User: The target is a FadR/GntR family transcriptional regulator from Sulfitobacter indolifex.

Target sequence: MTSTERRRLLKQTIVARRGVEIMIAELAVAEATDAALDGVESYLKHADSDLVRTKLAHAIDLEFEKKVAWATGNPYVAALQDEAHRYFRAVWEAEKIMPHSADVRSAQHWEILASLRARDSKRAVELMTAHLDAQGLGNNPSN

Starting nanobody, numbered sequentially along the chain: EVQLVESGGGLVQAGGSLRLSCVASGIPVSELHVAWYRQPPGNERDWVATIIRNNINYADSVKGRFTVSRDNAKNTLYLQMNSLEPEDTATYYCWDARNNIWGQGTLVTVSS

Advisor: All structures and binding effects here are model predictions, not experimental findings.

User: In the binder's CDR2, Asn55 rests against target Ala107 and Asn57 hydrogen-bonds to target Glu111. Is this a worse binder after N55Y and N57D?

Advisor: Yes, it is predicted to bind worse, with no reliable pose. Asp57 would put a negative charge beside target Glu111, though the bulk of Tyr55 could also matter.

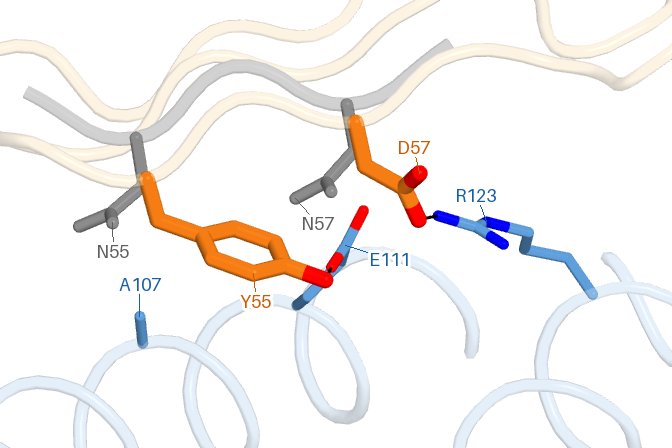
N55Y and N57D near target Ala107, Glu111 and Arg123, with old side chains gray, new ones orange and target residues blue. These views use one predicted model apiece and draw its polar contacts as dashes; the text counts only contacts that most of the models share.

User: Binder Arg53, also in CDR2, forms a salt bridge with target Asp48 and a hydrogen bond with Ser106. Does the variant with R53M and N57Y bind less well than the starting design?

Advisor: Yes, less well in the prediction, and its placement is uncertain. Methionine cannot replace arginine's polar bonds, and tyrosine may be too large at 57.

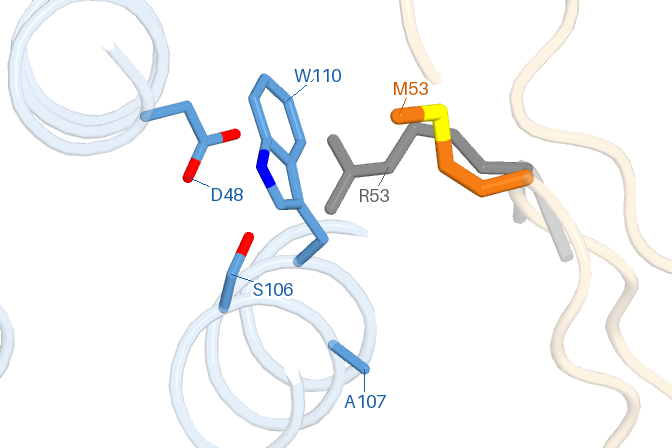
R53M overlaid on the earlier pose, near target Asp48, Ser106 and Trp110.

User: In CDR2, binder Thr50 touches target Glu111, and Ile52 touches Trp110 and Glu111. Do T50W, I52Y and N55D impair binding?

Advisor: Yes, predicted binding is impaired, and no clear pose emerges. Two large rings may crowd the target helix, while Asp55 adds an acid near an already acidic patch.

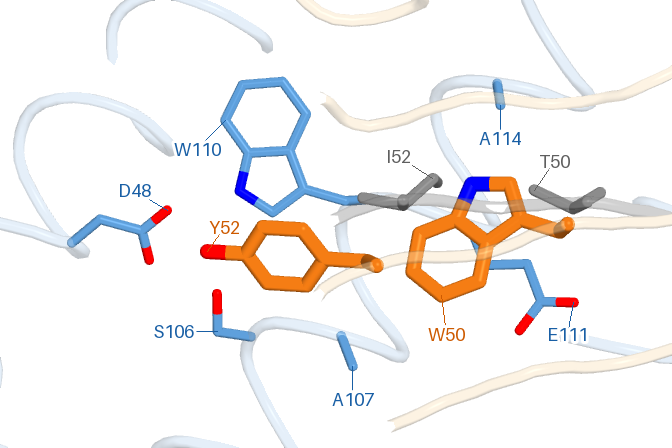
I52Y and T50W near target Ala107, Trp110 and Glu111.

User: Binder Arg98 in CDR3 sits near target Lys45, a like charge. What verdict would you give R98K with N57L?

Advisor: Unfavourable; predicted binding goes down, without a dependable pose. Leucine cannot hydrogen-bond to target Glu111 as Asn57 does, and lysine probably leaves the repulsion unrelieved.

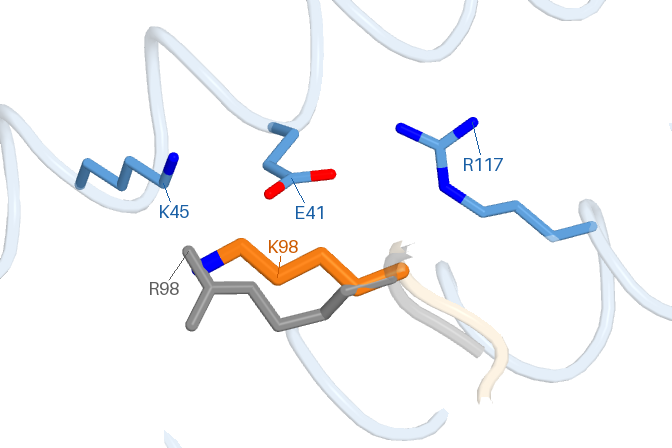
R98K overlaid on the earlier pose, near target Glu41, Lys45 and Arg117.

User: I need a binder at least as good as the running best, still the starting design. Do R53Q and N55R, at the positions facing target Asp48, Ser106 and Ala107, clear that bar?

Advisor: Yes, the variant is predicted to surpass it by far and becomes the running best. Gln53 hydrogen-bonds to target Asp48 and Ser106 and touches Trp110. Arg55 stays against target Ala107, and binder Thr50 gains a hydrogen bond to Glu111. Arginine may suit the acidic surroundings, but neither replacement can be credited alone.

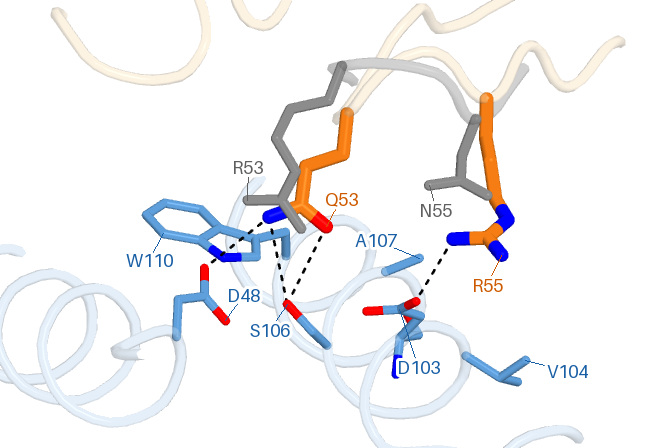
R53Q and N55R near target Asp48, Ser106, Ala107 and Trp110.

User: Binder Ala97 in CDR3 touches target Ala114, while Thr50 and Arg55 meet Glu111 and Ala107. Is this a worse binder after T50S, R55K and A97F than the running best?

Advisor: Yes, it is predicted to bind far worse, with no reliable placement. Serine and lysine may lose packing or reach, but the three effects cannot be separated.

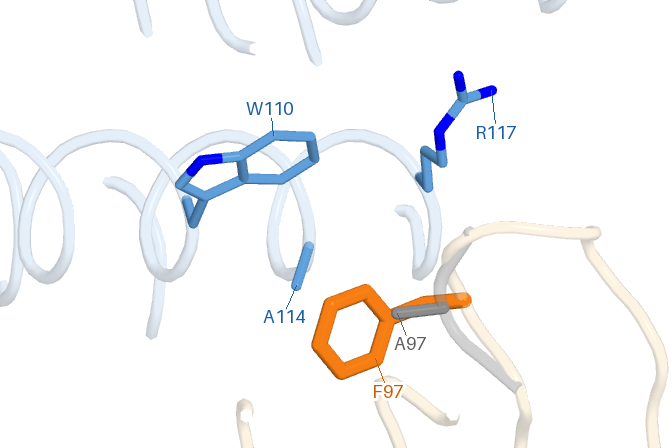
A97F overlaid on the earlier pose, near target Trp110, Ala114 and Arg117.

User: Binder Arg98, still near target Lys45, now pairs with Glu41 and touches Trp110. Thr50 bonds to target Glu111. Does the variant with T50N and R98G bind less well than the running best?

Advisor: Yes, much less well by prediction, and the pose is unresolved. Glycine removes the side chain behind both the salt bridge and the packing, and Asn50 may fit poorly too.

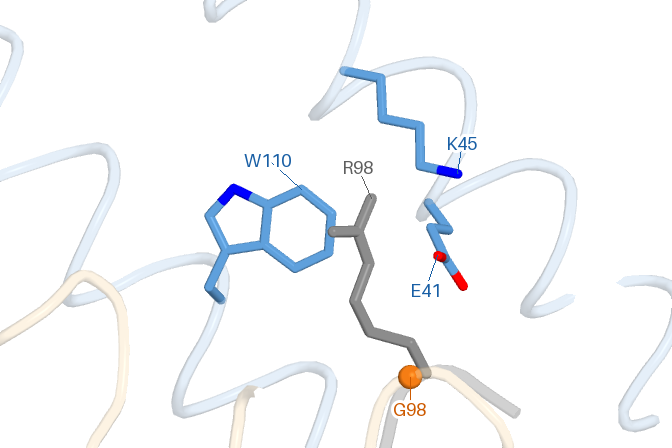
R98G near target Glu41, Lys45 and Trp110.

User: Binder Asn57 now only grazes target Glu111 and Arg123, and Ala97 touches Ala114. Do N57Q and A97F impair binding?

Advisor: No, they improve predicted binding, giving a new running best. Gln57 hydrogen-bonds to target Glu111, and Phe97 covers both Trp110 and Ala114, plausibly because both are larger than before. The pose shifts: binder Arg55 gains a salt bridge to target Glu111 and Ile52 reaches Ala107, while Thr50 loses its hold on Glu111 and framework Tyr37 its packing against Asp120. Phenylalanine at 97 is thus unlikely to explain the earlier three-replacement loss by itself.

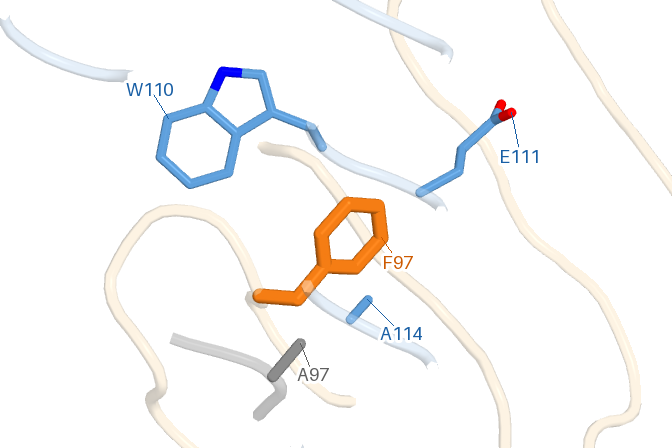
A97F near target Trp110, Glu111 and Ala114.

User: Next to Phe97, binder Arg98 now pairs with target Asp48, touches Trp110 and makes a backbone hydrogen bond with Lys45. Asn100 lies against target Arg117. What verdict would you give F97Y, R98W and N100S?

Advisor: Unfavourable; predicted binding drops sharply, leaving no trustworthy pose. Trp98 cannot form the salt bridge, and Tyr97 may push a hydroxyl into a nonpolar contact.

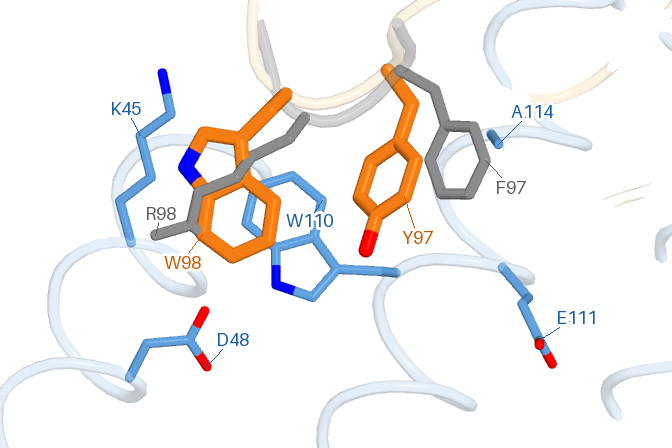
R98W and F97Y overlaid on the earlier pose, near target Asp48, Trp110 and Ala114.

User: I need to at least match the running best. Do F97L and R98Q, at those same positions against target Trp110, clear that bar?

Advisor: No, the variant is predicted to fall short. Leu97 keeps target Ala114 but loses Trp110. Gln98 retains the backbone bond and its Trp110 contact, but not the Asp48 salt bridge. Hydrogen bonds from binder Tyr37 and Gln57 also disappear, so the cost is probably spread across the interface.

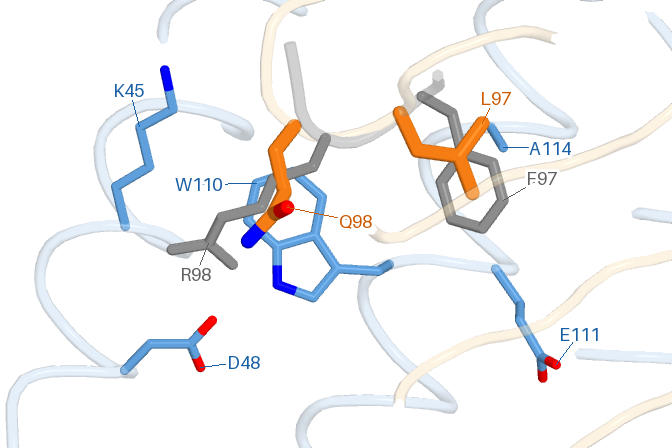
R98Q and F97L near target Lys45, Asp48, Trp110 and Ala114.

User: Binder Gln57 bonds to target Glu111, and Phe97 spans Trp110 and Ala114. Is this a worse binder after Q57D and F97V?

Advisor: Yes, it is predicted to bind worse. Asp57 gains a salt bridge with target Arg123 but sits beside negatively charged Glu111. Val97, like leucine, reaches only target Ala114. Extra packing by binder Thr50 and Ile52 apparently does not compensate.

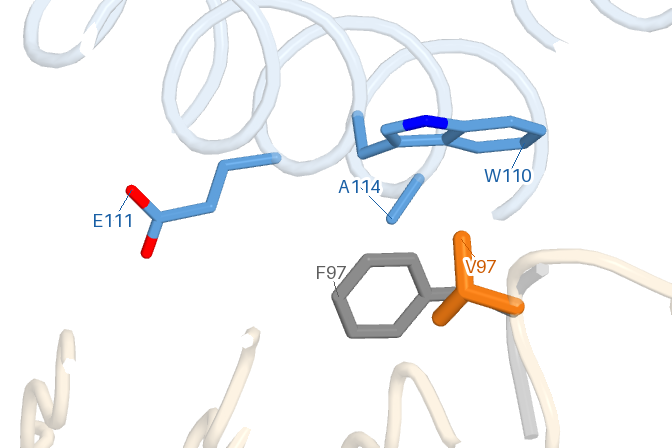
F97V near target Trp110, Glu111 and Ala114.

User: Binder Ile52 contacts target Ala107 and Glu111, and Asn99 in CDR3 just brushes Lys45. Does the variant with I52G, F97W and N99P bind less well than the running best?

Advisor: Yes, far less well in the model, with no settled pose. Glycine removes packing, tryptophan may overfill the space at 97, and proline could distort the loop.

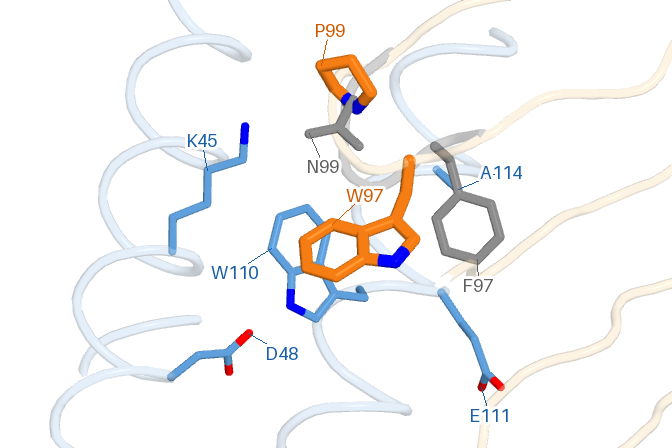
F97W and N99P overlaid on the earlier pose, near target Lys45, Trp110 and Ala114.

User: Binder His33 in CDR1 lies against target Trp110. In CDR2, neither Ile56 nor, by now, Gln53 has a steady target contact. Do H33F, Q53R and I56L impair binding?

Advisor: No, they improve predicted binding, and this becomes the running best. Phe33 keeps the contact with target Trp110, perhaps as a better hydrophobic partner, and binder Ile52 joins it there. Arg53 recovers its bonds to target Asp48 and Ser106, while Arg98 loses those to Asp48 and Lys45. Leu56 makes no lasting contact, so any contribution from it is unexplained.

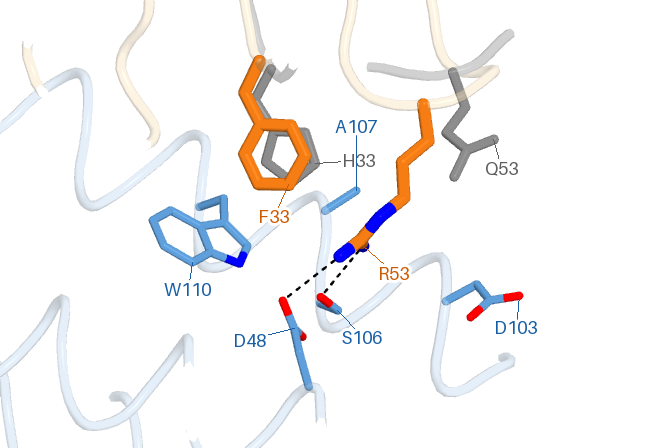
Q53R and H33F near target Asp48, Ser106 and Trp110.

User: Binder Ile52 now touches target Ala107, Trp110 and Glu111, Arg55 pairs with Glu111, and Asn100 meets Arg117. What verdict would you give I52D, R55K and N100D?

Advisor: Unfavourable; predicted binding falls steeply, and the pose is uncertain. One plausible cause is Asp52, which trades hydrophobic packing for a negative charge next to target Glu111.

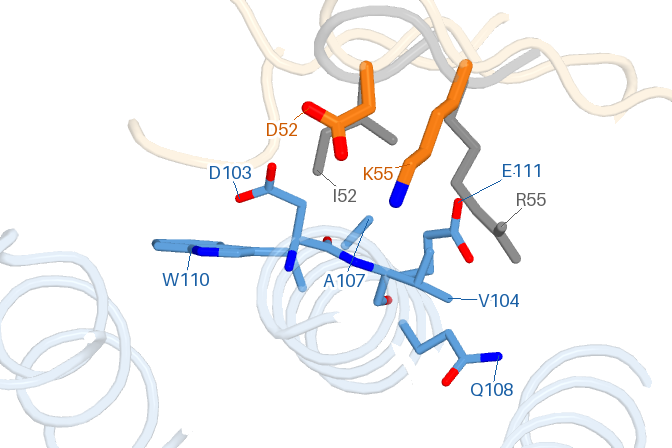
R55K and I52D overlaid on the earlier pose, near target Ala107, Trp110 and Glu111.

User: Binder Trp95 in CDR3 covers target Ala114, Arg117 and Ala118. Phe33 meets target Trp110, and Thr50 only skims Glu111 and Arg123. Do F33Y, T50N and W95K at least match the running best?

Advisor: No, the variant is predicted to fall far short, with no convincing pose. Lys95 gives up a broad ring and brings positive charge toward target Arg117, though the other replacements may contribute.

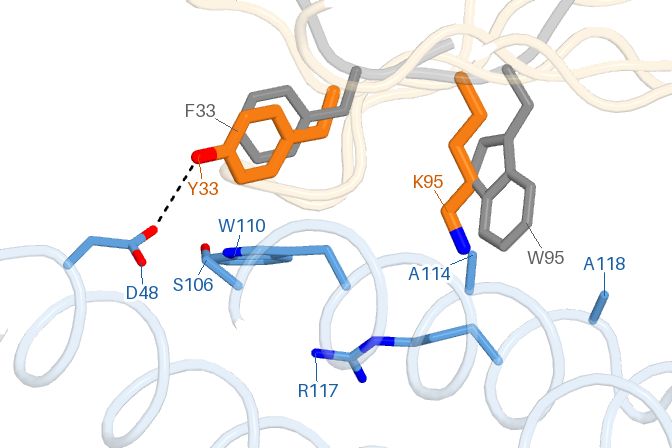
W95K and F33Y near target Trp110, Ala114, Arg117 and Ala118.

User: Binder Gln57 now hydrogen-bonds to both target Glu111 and Arg123, and Ile52 sits against the helix at Trp110. Is this a worse binder after I52Y and Q57F?

Advisor: Yes, it is predicted to bind far worse and cannot be placed reliably. Phenylalanine can make neither hydrogen bond, and tyrosine may be too bulky at 52.

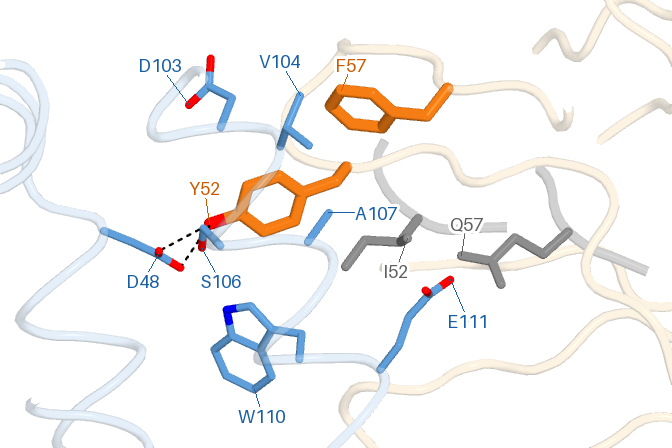
I52Y and Q57F near target Ala107, Trp110 and Glu111.

User: Binder Phe33 contacts target Trp110, and Arg55 pairs with Glu111. Does the variant with F33L and R55K bind less well than the running best?

Advisor: Yes, much less well by prediction, without a clear pose. Leucine lacks a flat ring, and lysine may not reproduce arginine's reach and bonding geometry. Each variant with Lys55 has lost heavily, but always alongside other replacements.

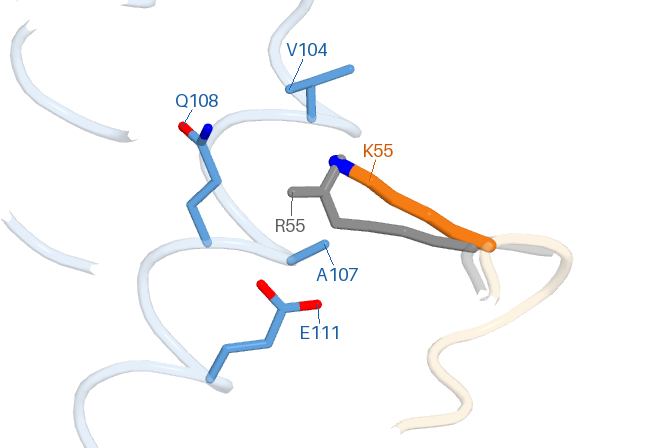
R55K overlaid on the earlier pose, near target Ala107, Gln108 and Glu111.

User: Binder Arg53 bonds to target Asp48 and Ser106, and Arg98 leans on Trp110. Do R53K and R98K impair binding?

Advisor: Yes, predicted binding is impaired. Lys53 loses both bonds and only grazes target Asp103. Lys98 keeps target Trp110 and takes over the Asp48 salt bridge, while binder Ile52 loses its Trp110 contact. Positive charge alone seems insufficient at 53.

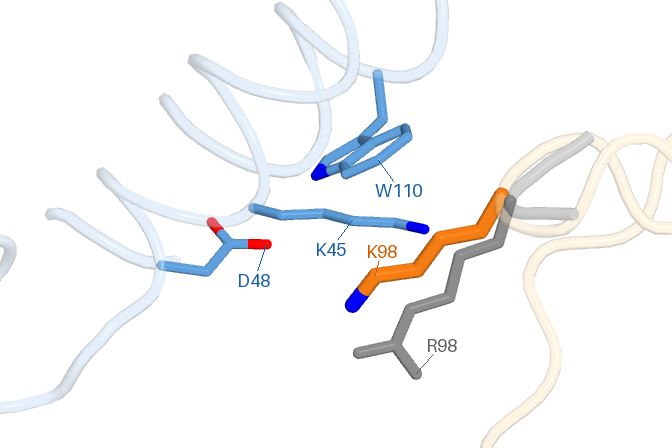
R98K near target Lys45, Asp48 and Trp110.

User: Which design is best overall?

Advisor: The one carrying H33F, N55R, I56L, N57Q and A97F, with Arg53 restored. It is predicted to bind far better than the start, with a confidently modelled interface.

Final sequence: EVQLVESGGGLVQAGGSLRLSCVASGIPVSELFVAWYRQPPGNERDWVATIIRNRLQYADSVKGRFTVSRDNAKNTLYLQMNSLEPEDTATYYCWDFRNNIWGQGTLVTVSS

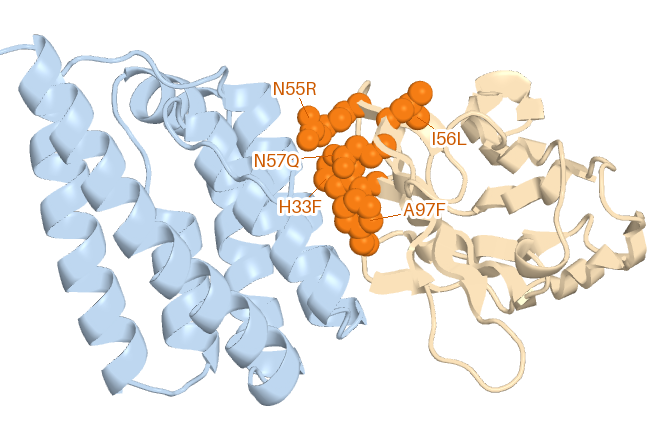
The final complex, with the target pale blue, the binder pale orange and side chains that differ from the start as orange spheres.

User: What does this target want from a binder?

Advisor: The predictions favor hydrophobic cover along the target helix from Ala107 to Ala118. Binder Phe33, Ile52, Phe97 and Arg98 gather around target Trp110, and Trp95 covers Ala114, Arg117 and Ala118.

Around that patch, they favor long polar side chains: binder Arg53 for target Asp48 and Ser106, Arg55 for Glu111, and Gln57 to bridge Glu111 and Arg123. Glutamine at 53 also appears in an improved variant, but loses its contacts once the pose shifts. The framework contributes through binder Tyr37 at target Ala118 and Asp120, and Trp47 at Arg123.

They disfavor acids at binder 52, 55 and 57, large rings at 50, 52 and 57, smaller aliphatic side chains in place of Phe97, and lysine in place of the interface arginines. Every variant combines replacements, so these preferences remain inferences about predicted binding.